# Mutating a nanobody against a bacterial peroxiredoxin

The target, a thioredoxin-dependent peroxiredoxin from Gammaproteobacteria: MINIGDKVENKTVLLTGNKQAHLHDFLDKYLVLYFYPKANTPGCTTESNDFNDLLENFQKLKVNILGASKDTLKRQENFKAKYGFRFDLIADEQEDLCHYFDVIKEKKNYGRTYLGIVRSTFLIDDKGILIHEWRNLRVKNHAQSVLDYISQI

The starting binder, a 126-residue nanobody: QVQLVESGGGLVQAGGSLRLSCAASGRASSIAAVGWFRQAPGKEREIVGAISWGTGREYYADSVRGRVTISRDYAQNTVYLQMNSLKPEDTAVYYCAAATTGALRLMKRPSFYDYWGQGTQVTVSS

Co-folded model of the target and the binder:
């Protein structure tokens, strides 16, 4: 399990556009990596649009944005294309990245228990160090709060 | 979907200048970065320069040191490559490419670009 202060492993990731890269290829001054439960659902769509709406503000602070879920590549590509996100989405179908960041947790839905992604965001610096995390978060104002945090450090 | 069309290629004498244009259409609002690449016969496609849309940060290959400038006309969704002090070694097919992310460390890689134009021939005579 990765903790704040640890160096994030340079994992291979599969991106929208059927592109393969390494996680550290996305480091600028900072990388914001956010996890959402399922592409093209209301909460995940709002969160992704919020990051996209603020993307220029993040870029002015030398911050890259990556989204991740365990959706298939096709679902991630459809999601990105439908809303015009100007950042890539990781298709973590095998859940390697999700387990590495420990975002898969026991959840309840209508009395049923299942394993799923808990909405989380990670801030990684230019040396690959995990410097902040938001776990079990609510979507409202989240993207703005990430931007505000980065602006103050 | 994004379509890219290059223009402005041609024959020019060494020491001359040429401006290439890349007109974007379709879902051009999804573009996060534009790169110019070139390919000489028998060689691999290589980066000439690139620009990140949101930040305006620019990258230029060492081989064109101070001789090229990338600019954008946002109203026309057009990107320009101004080339000065042209050399015979600059002879190549020049391609415009667009990516839907602007990660600086990846802008040199042709494989990271999602959309490509058909190319425009630049020939520099001695």
């Amino acid at each position: 399990m990765i903790n704040i202060g640890d160096k994030v492993e340079n994992k291979t990731v599969l991106l929208t556009g059927n592109k393969q890269a390494h996680l550290h290829d996305f480091l600028d001054k900072y990388l914001v990596l956010y996890f959402y439960p399922k592409a093209n659902t209301p909460g995940c769509t709002t969160e992704s649009n919020d990051f996209n709406d603020l993307l220029e503000n993040f870029q002015k602070l030398k911050v890259n944005i990556l989204g991740a879920s365990k959706d298939t590549l096709k679902r991630q590509e459809n999601f990105k294309a439908k809303y015009g996100f100007r950042f890539d989405l990781i298709a973590d179908e095998q859940e390697d990245l999700c387990h590495y960041f420990d975002v898969i947790k026991e959840k309840k839905n209508y009395g049923r228990t299942y394993l799923g992604i808990v909405r989380s965001t990670f801030l990684i610096d230019d040396k690959g160090i995990l410097i902040h995390e938001w776990r079990n978060l609510r979507v409202k104002n989240h993207a703005q709060s990430v931007l505000d945090y980065i602006s103050q450090i | 979907q994004v379509q890219l069309v290059e223009s402005g290629g041609g024959l020019v004498q060494a020491g001359g200048s040429l401006r290439l244009s890349c007109a974007a259409s379709g879902r051009a609002s999804s573009i996060a970065a534009v790169g110019w690449f070139r390919q000489a016969p028998g060689k691999e496609r290589e980066i000439v320069g690139a620009i990140s849309w949101g930040t305006g940060r620019e990258y230029y290959a060492d081989s064109v040191r101070g001789r090229v400038t990338i600019s954008r006309d946002y109203a026309q969704n057009t990107v320009y490559l101004q080339m000065n002090s042209l050399k015979p070694e600059d002879t190549a097919v020049y391609y415009c490419a667009a990516a839907t992310t602007g990660a600086l460390r990846l802008m040199k890689r042709p494989s990271f670009y999602d959309y490509w134009g058909q190319g425009t021939q630049v020939t520099v005579s001695s």

Every structure and binding outcome here came from computation, and none was measured. Residues are numbered sequentially along each chain, without an antibody numbering scheme.

The site on the target mixed charged residues, including K19, D25, D28, K80, R86 and D88, with hydrophobic ones such as F26, L55 and F87. The nanobody approached mainly through CDR3, where R109 and D114 formed salt bridges with target D25 and K19, and A103 and L106 rested on target F26. In CDR2, R57 paired with target D28, while R27 in CDR1 hydrogen-bonded to the backbone of target A81. Each mutant was built on the baseline, meaning the best design so far, and compared with it.

1. S30→W + T55→L appeared to impair predicted binding. Binder S30 had only grazed target R86, while T55 had rested against target Q59. Both became larger and more hydrophobic, but the mutant could not be placed reliably, so the cause stayed unclear.

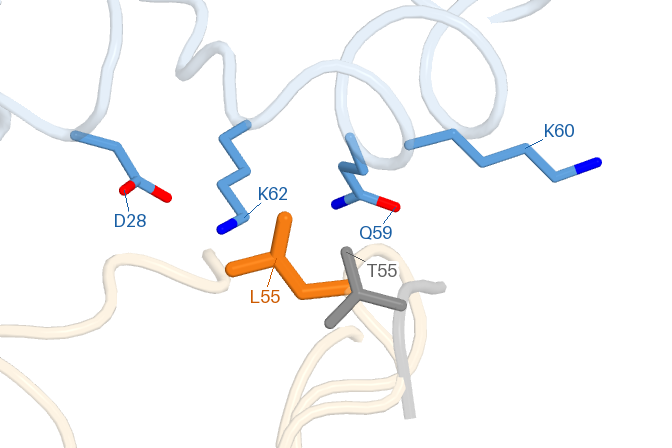
T55→L overlaid on the earlier pose near target Q59 and K60, with the old side chain gray, the new one orange and target residues blue. These views use one predicted model apiece and draw its polar contacts as dashes; the description keeps to bonds found in a majority of the models.

2. Of the baseline and the T100→V + R109→I + D114→L mutant, the better predicted binder was the baseline, by far. Binder T100 had hydrogen-bonded to target K80, and R109 and D114 had paired with target D25 and K19. No dependable pose emerged, but hydrocarbon side chains cannot make those interactions, which probably mattered.

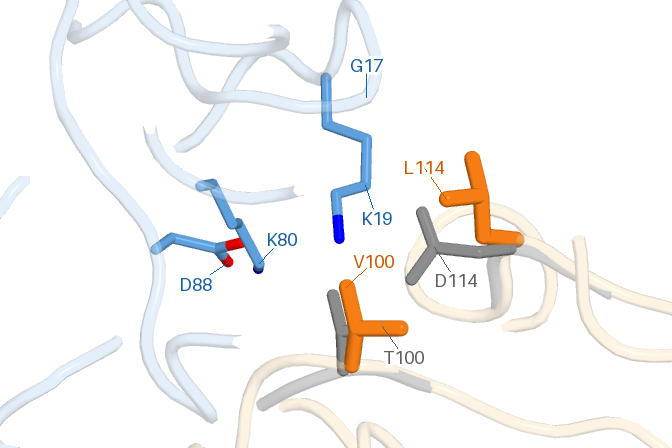
T100→V and D114→L overlaid on the earlier pose, near target K19, K80 and D88.

3. Compared with the baseline, the binder carrying S29→Y + L106→G + D114→P showed a large loss of predicted affinity. Binder S29 had only skimmed target R86, but glycine removed the side chain lying on target D25 and F26, and proline removed the charge facing target K19. Both could also have disturbed CDR3's shape, though the new pose was uncertain.

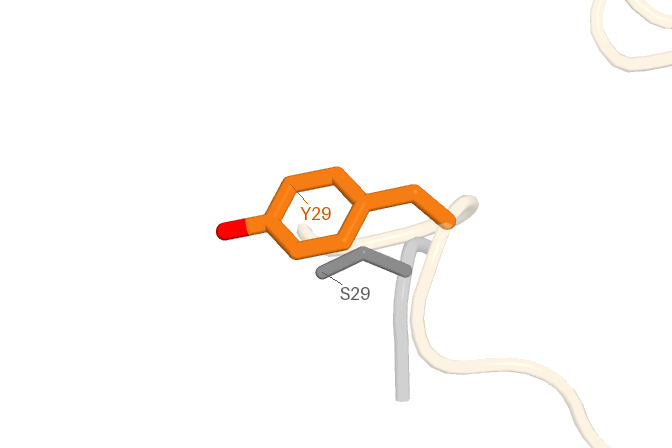
S29→Y overlaid on the earlier pose, with no target residue near enough to draw.

4. With T55→N + R57→K + T100→Y in place, the binder was predicted to underperform the baseline badly. The original residues had met target Q59, D28 and K80, respectively. Lysine kept arginine's charge with less reach, and tyrosine may have been too bulky, but without a trustworthy pose these remained guesses.

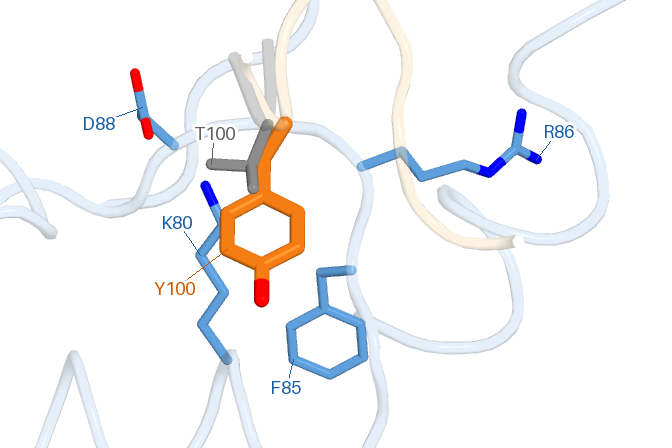
T100→Y overlaid on the earlier pose, near target K80, R86 and D88.

5. R109→N + F112→Q: predicted binding deteriorated sharply versus the baseline. Binder R109 had paired with target D25, and F112 had lain against target K19. The new contacts were unresolved, but giving up a charge and an aromatic surface together plausibly loosened this stretch of CDR3.

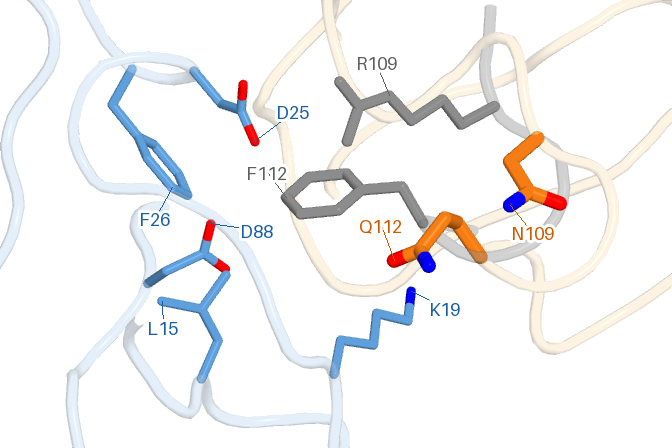
R109→N and F112→Q, with target L15, K19 and D25.

6. T101→L + R109→F appeared to weaken modelled binding. Binder T101 had sat against target D88, so both mutations put hydrophobic groups at positions that had faced aspartates. Phenylalanine could not keep the salt bridge to target D25, a likely cost, although the model settled on no clear arrangement.

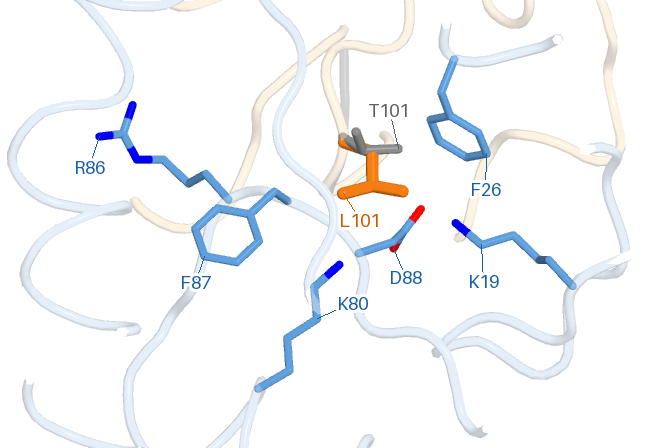
T101→L overlaid on the earlier pose, near target F87 and D88.

7. Between the baseline and the R105→H mutant, the better predicted binder was the baseline. Binder R105 had hydrogen-bonded to the backbone of target H24 and L27 while lying along D25 and L27. This single mutation showed that the position mattered. Histidine, shorter and mostly neutral, probably could not reach the same partners, though its placement was uncertain.

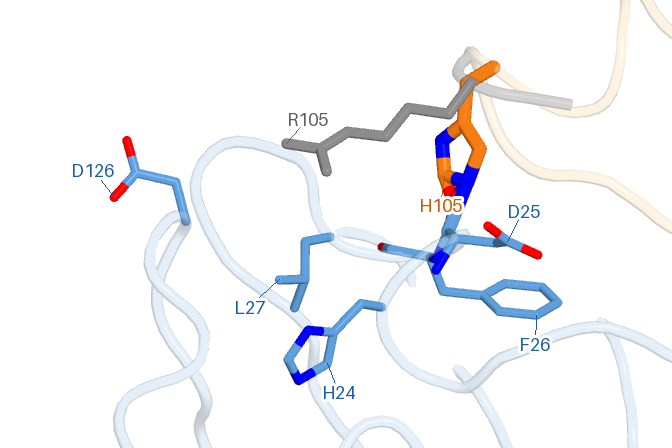
R105→H, with target H24, D25 and L27.

8. Relative to the baseline, the binder carrying S29→N + S30→W lost predicted affinity. Both CDR1 serines had merely brushed target R86, and the mutant had no reliable pose, so contacts did not explain the loss. The starting design remained the baseline.

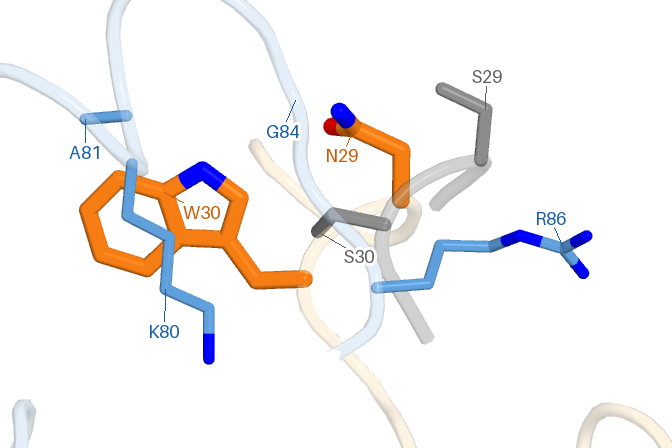
S29→N and S30→W, with target A81, G84 and R86.

9. With G54→L + T55→I + A103→Y in place, the binder was predicted to outbind the baseline by a wide margin. Where glycine had hardly reached the target, L54 lay against target L55, E56 and R86. Binder I55 kept the contact with target Q59 and added K60. Binder A103 had met only target F26, whereas Y103 also covered N64, F87 and D88 and hydrogen-bonded to the backbone of I65 and D88. Elsewhere, binder I31 and A32 engaged target R86. The larger side chains seemed to fill unused space, though their shares of the gain could not be separated. All three were carried forward.

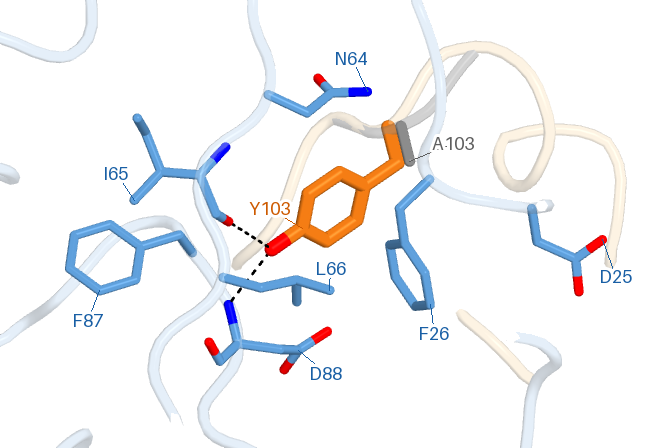
A103→Y, with target F26, N64, I65, F87 and D88.

10. T100→I + S111→N: predicted binding deteriorated versus the new baseline. Isoleucine, lacking a hydroxyl, lost the hydrogen bond to target K80 and only grazed R86. Binder position 111 stayed at the fringe of target K19 either way. CDR1 also lost contacts with target R86, but the missing bond to K80 was the more direct suspect.

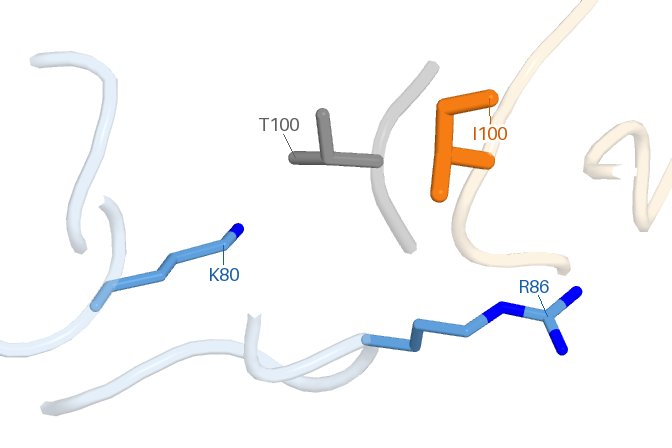
T100→I, with target K80 and R86.

11. I55→L appeared to have essentially no effect on predicted binding. Leucine sat more loosely on target Q59 and K60, and CDR1 again slipped from target R86. Meanwhile, binder Y103 and R105 gained hydrogen bonds to target D88 and the D126 backbone, respectively, perhaps offsetting those losses. The baseline kept I55.

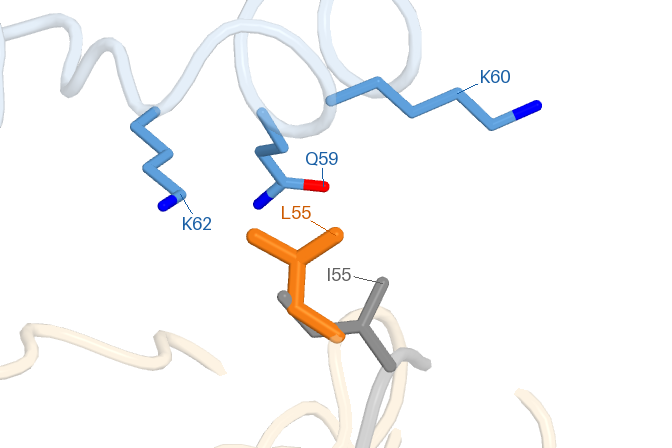
I55→L, with the old binder overlaid on the new pose near target Q59, K60 and K62.

12. Of the baseline and the Y103→R + D114→V mutant, the baseline was by far the better predicted binder. Arginine replaced a ring lodged against target F26 and F87 with a flexible, charged chain, while valine could not pair with target K19. Either could have been costly, and no convincing pose distinguished them.

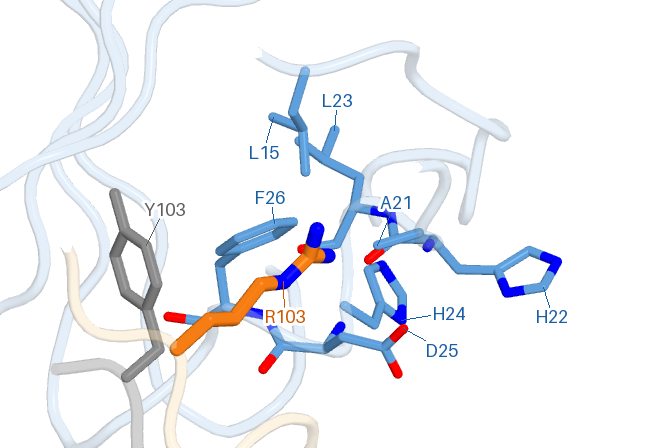
Y103→R overlaid on the earlier pose, near target H24, D25 and F26.

13. Compared with the baseline, the binder carrying L54→F showed a loss of predicted affinity. Leucine had fitted against target L55, E56 and R86, but phenylalanine kept only E56. Binder I31 and A32 also let go of target R86, and new CDR3 hydrogen bonds did not make up the difference. A branched chain apparently suited this spot better than a flat ring.

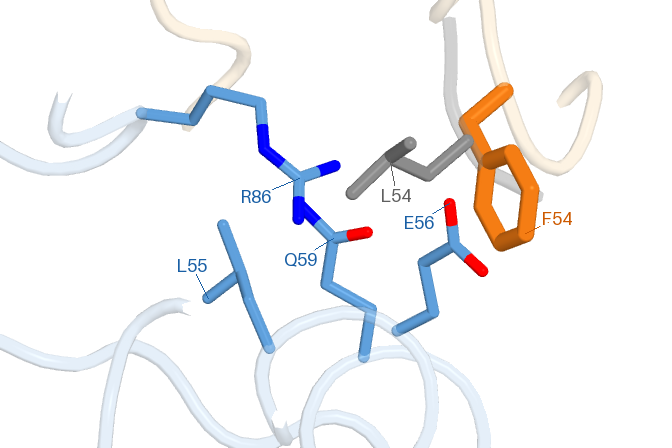
L54→F, with target L55, E56 and R86.

14. With L104→F in place, the binder was predicted to outbind the baseline. Binder L104 had made no lasting contact, and F104 only brushed target D28, so the contacts did not account for the gain. F104 joined the baseline.

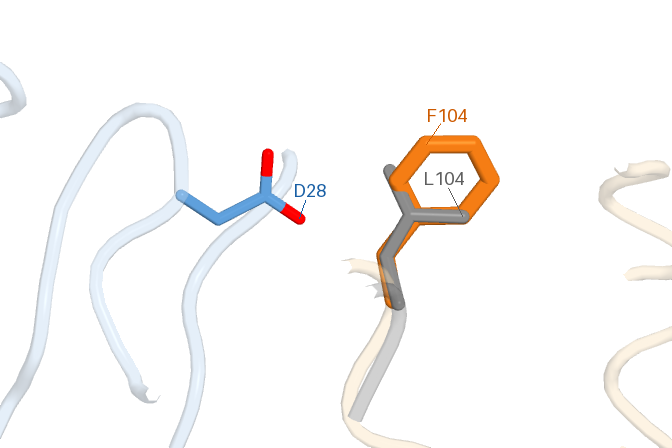
L104→F, with target D28.

15. A28→T + T101→S: predicted binding improved over the baseline. Binder S101 stayed against target F87 and hydrogen-bonded to D88, which threonine had simply leaned on. The backbone of binder T100 also gained a hydrogen bond to target K80. Dropping a methyl group may have let the loop settle, but T28, newly grazing target R86, could also have contributed. Both mutations were kept.

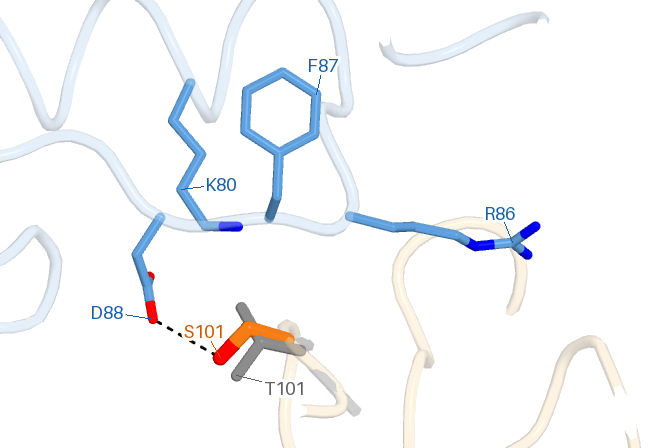
T101→S, with target K80, F87 and D88.

16. E58→T + G102→T + Y103→F appeared to impair predicted binding. Binder position 58 remained out of contact and 102 remained marginal. F103 still lay on target F26, N64 and D88, trading F87 for L66, but lost the hydrogen bonds to the target backbone at I65 and D88. That pointed to tyrosine's hydroxyl, although the other mutations were not ruled out.

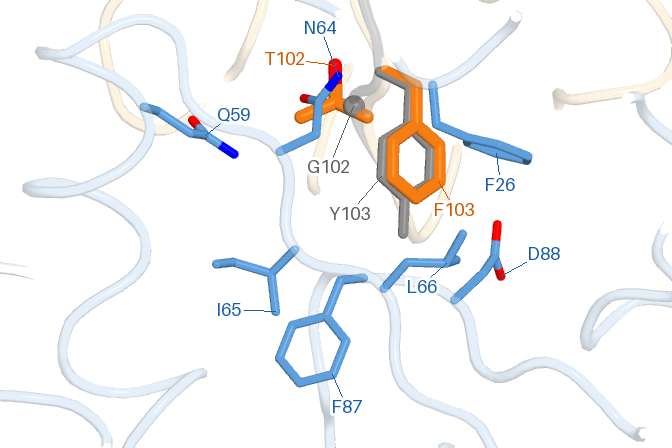
Y103→F and G102→T, with target F26, N64, I65 and D88.

17. Between the baseline and the R27→K + L54→V + Y103→G mutant, the predictions strongly favored the baseline. Binder K27 lost arginine's hydrogen bond to target A81, V54 retained only target E56, and G103 scarcely reached target F26 and N64. Shortening side chains in every CDR probably stripped away too much of the interface.

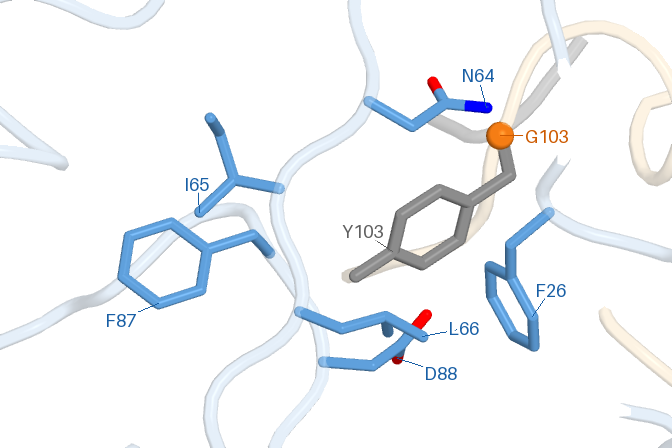
Y103→G, with target F26, N64, F87 and D88.

The best design carried A28→T + G54→L + T55→I + T101→S + A103→Y + L104→F. It had a confidently modelled interface and was predicted to bind far better than the start.

Its sequence: QVQLVESGGGLVQAGGSLRLSCAASGRTSSIAAVGWFRQAPGKEREIVGAISWLIGREYYADSVRGRVTISRDYAQNTVYLQMNSLKPEDTAVYYCAAATSGYFRLMKRPSFYDYWGQGTQVTVSS

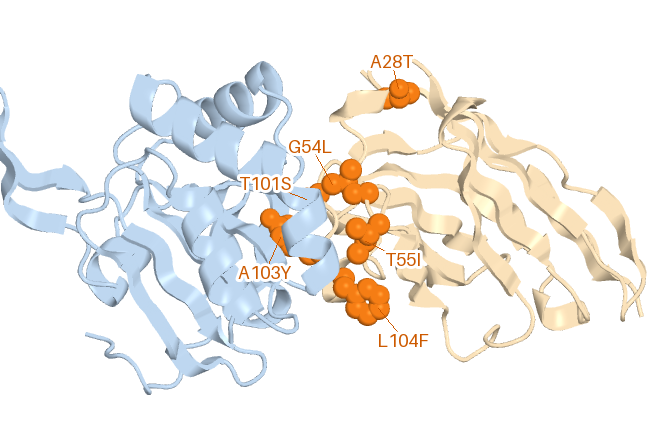
The final complex, with the target pale blue, the binder pale orange and side chains that differ from the start as orange spheres.

For this target, the predictions favored close packing supported by polar contacts. At binder position 103, that meant tyrosine, with its ring against target F26 and F87 and hydrogen bonds to the target backbone. Position 54 suited leucine, and 55 accepted isoleucine or leucine. Small hydroxyl-bearing residues at 100 and 101 sat well beside target K80 and D88. Phenylalanine was preferred at 104, for no evident structural reason.

The predictions also favored keeping binder R105 against the target backbone. Evidence for R27, the packing residues L106 and F112, and the salt-bridging R57, R109 and D114 was less direct, since they changed only alongside other mutations. The changes to avoid were those that accompanied weaker predicted binding: neutralizing 109 or 114, shortening 105, replacing the tyrosine at 103, or placing phenylalanine at 54 or tryptophan at 30.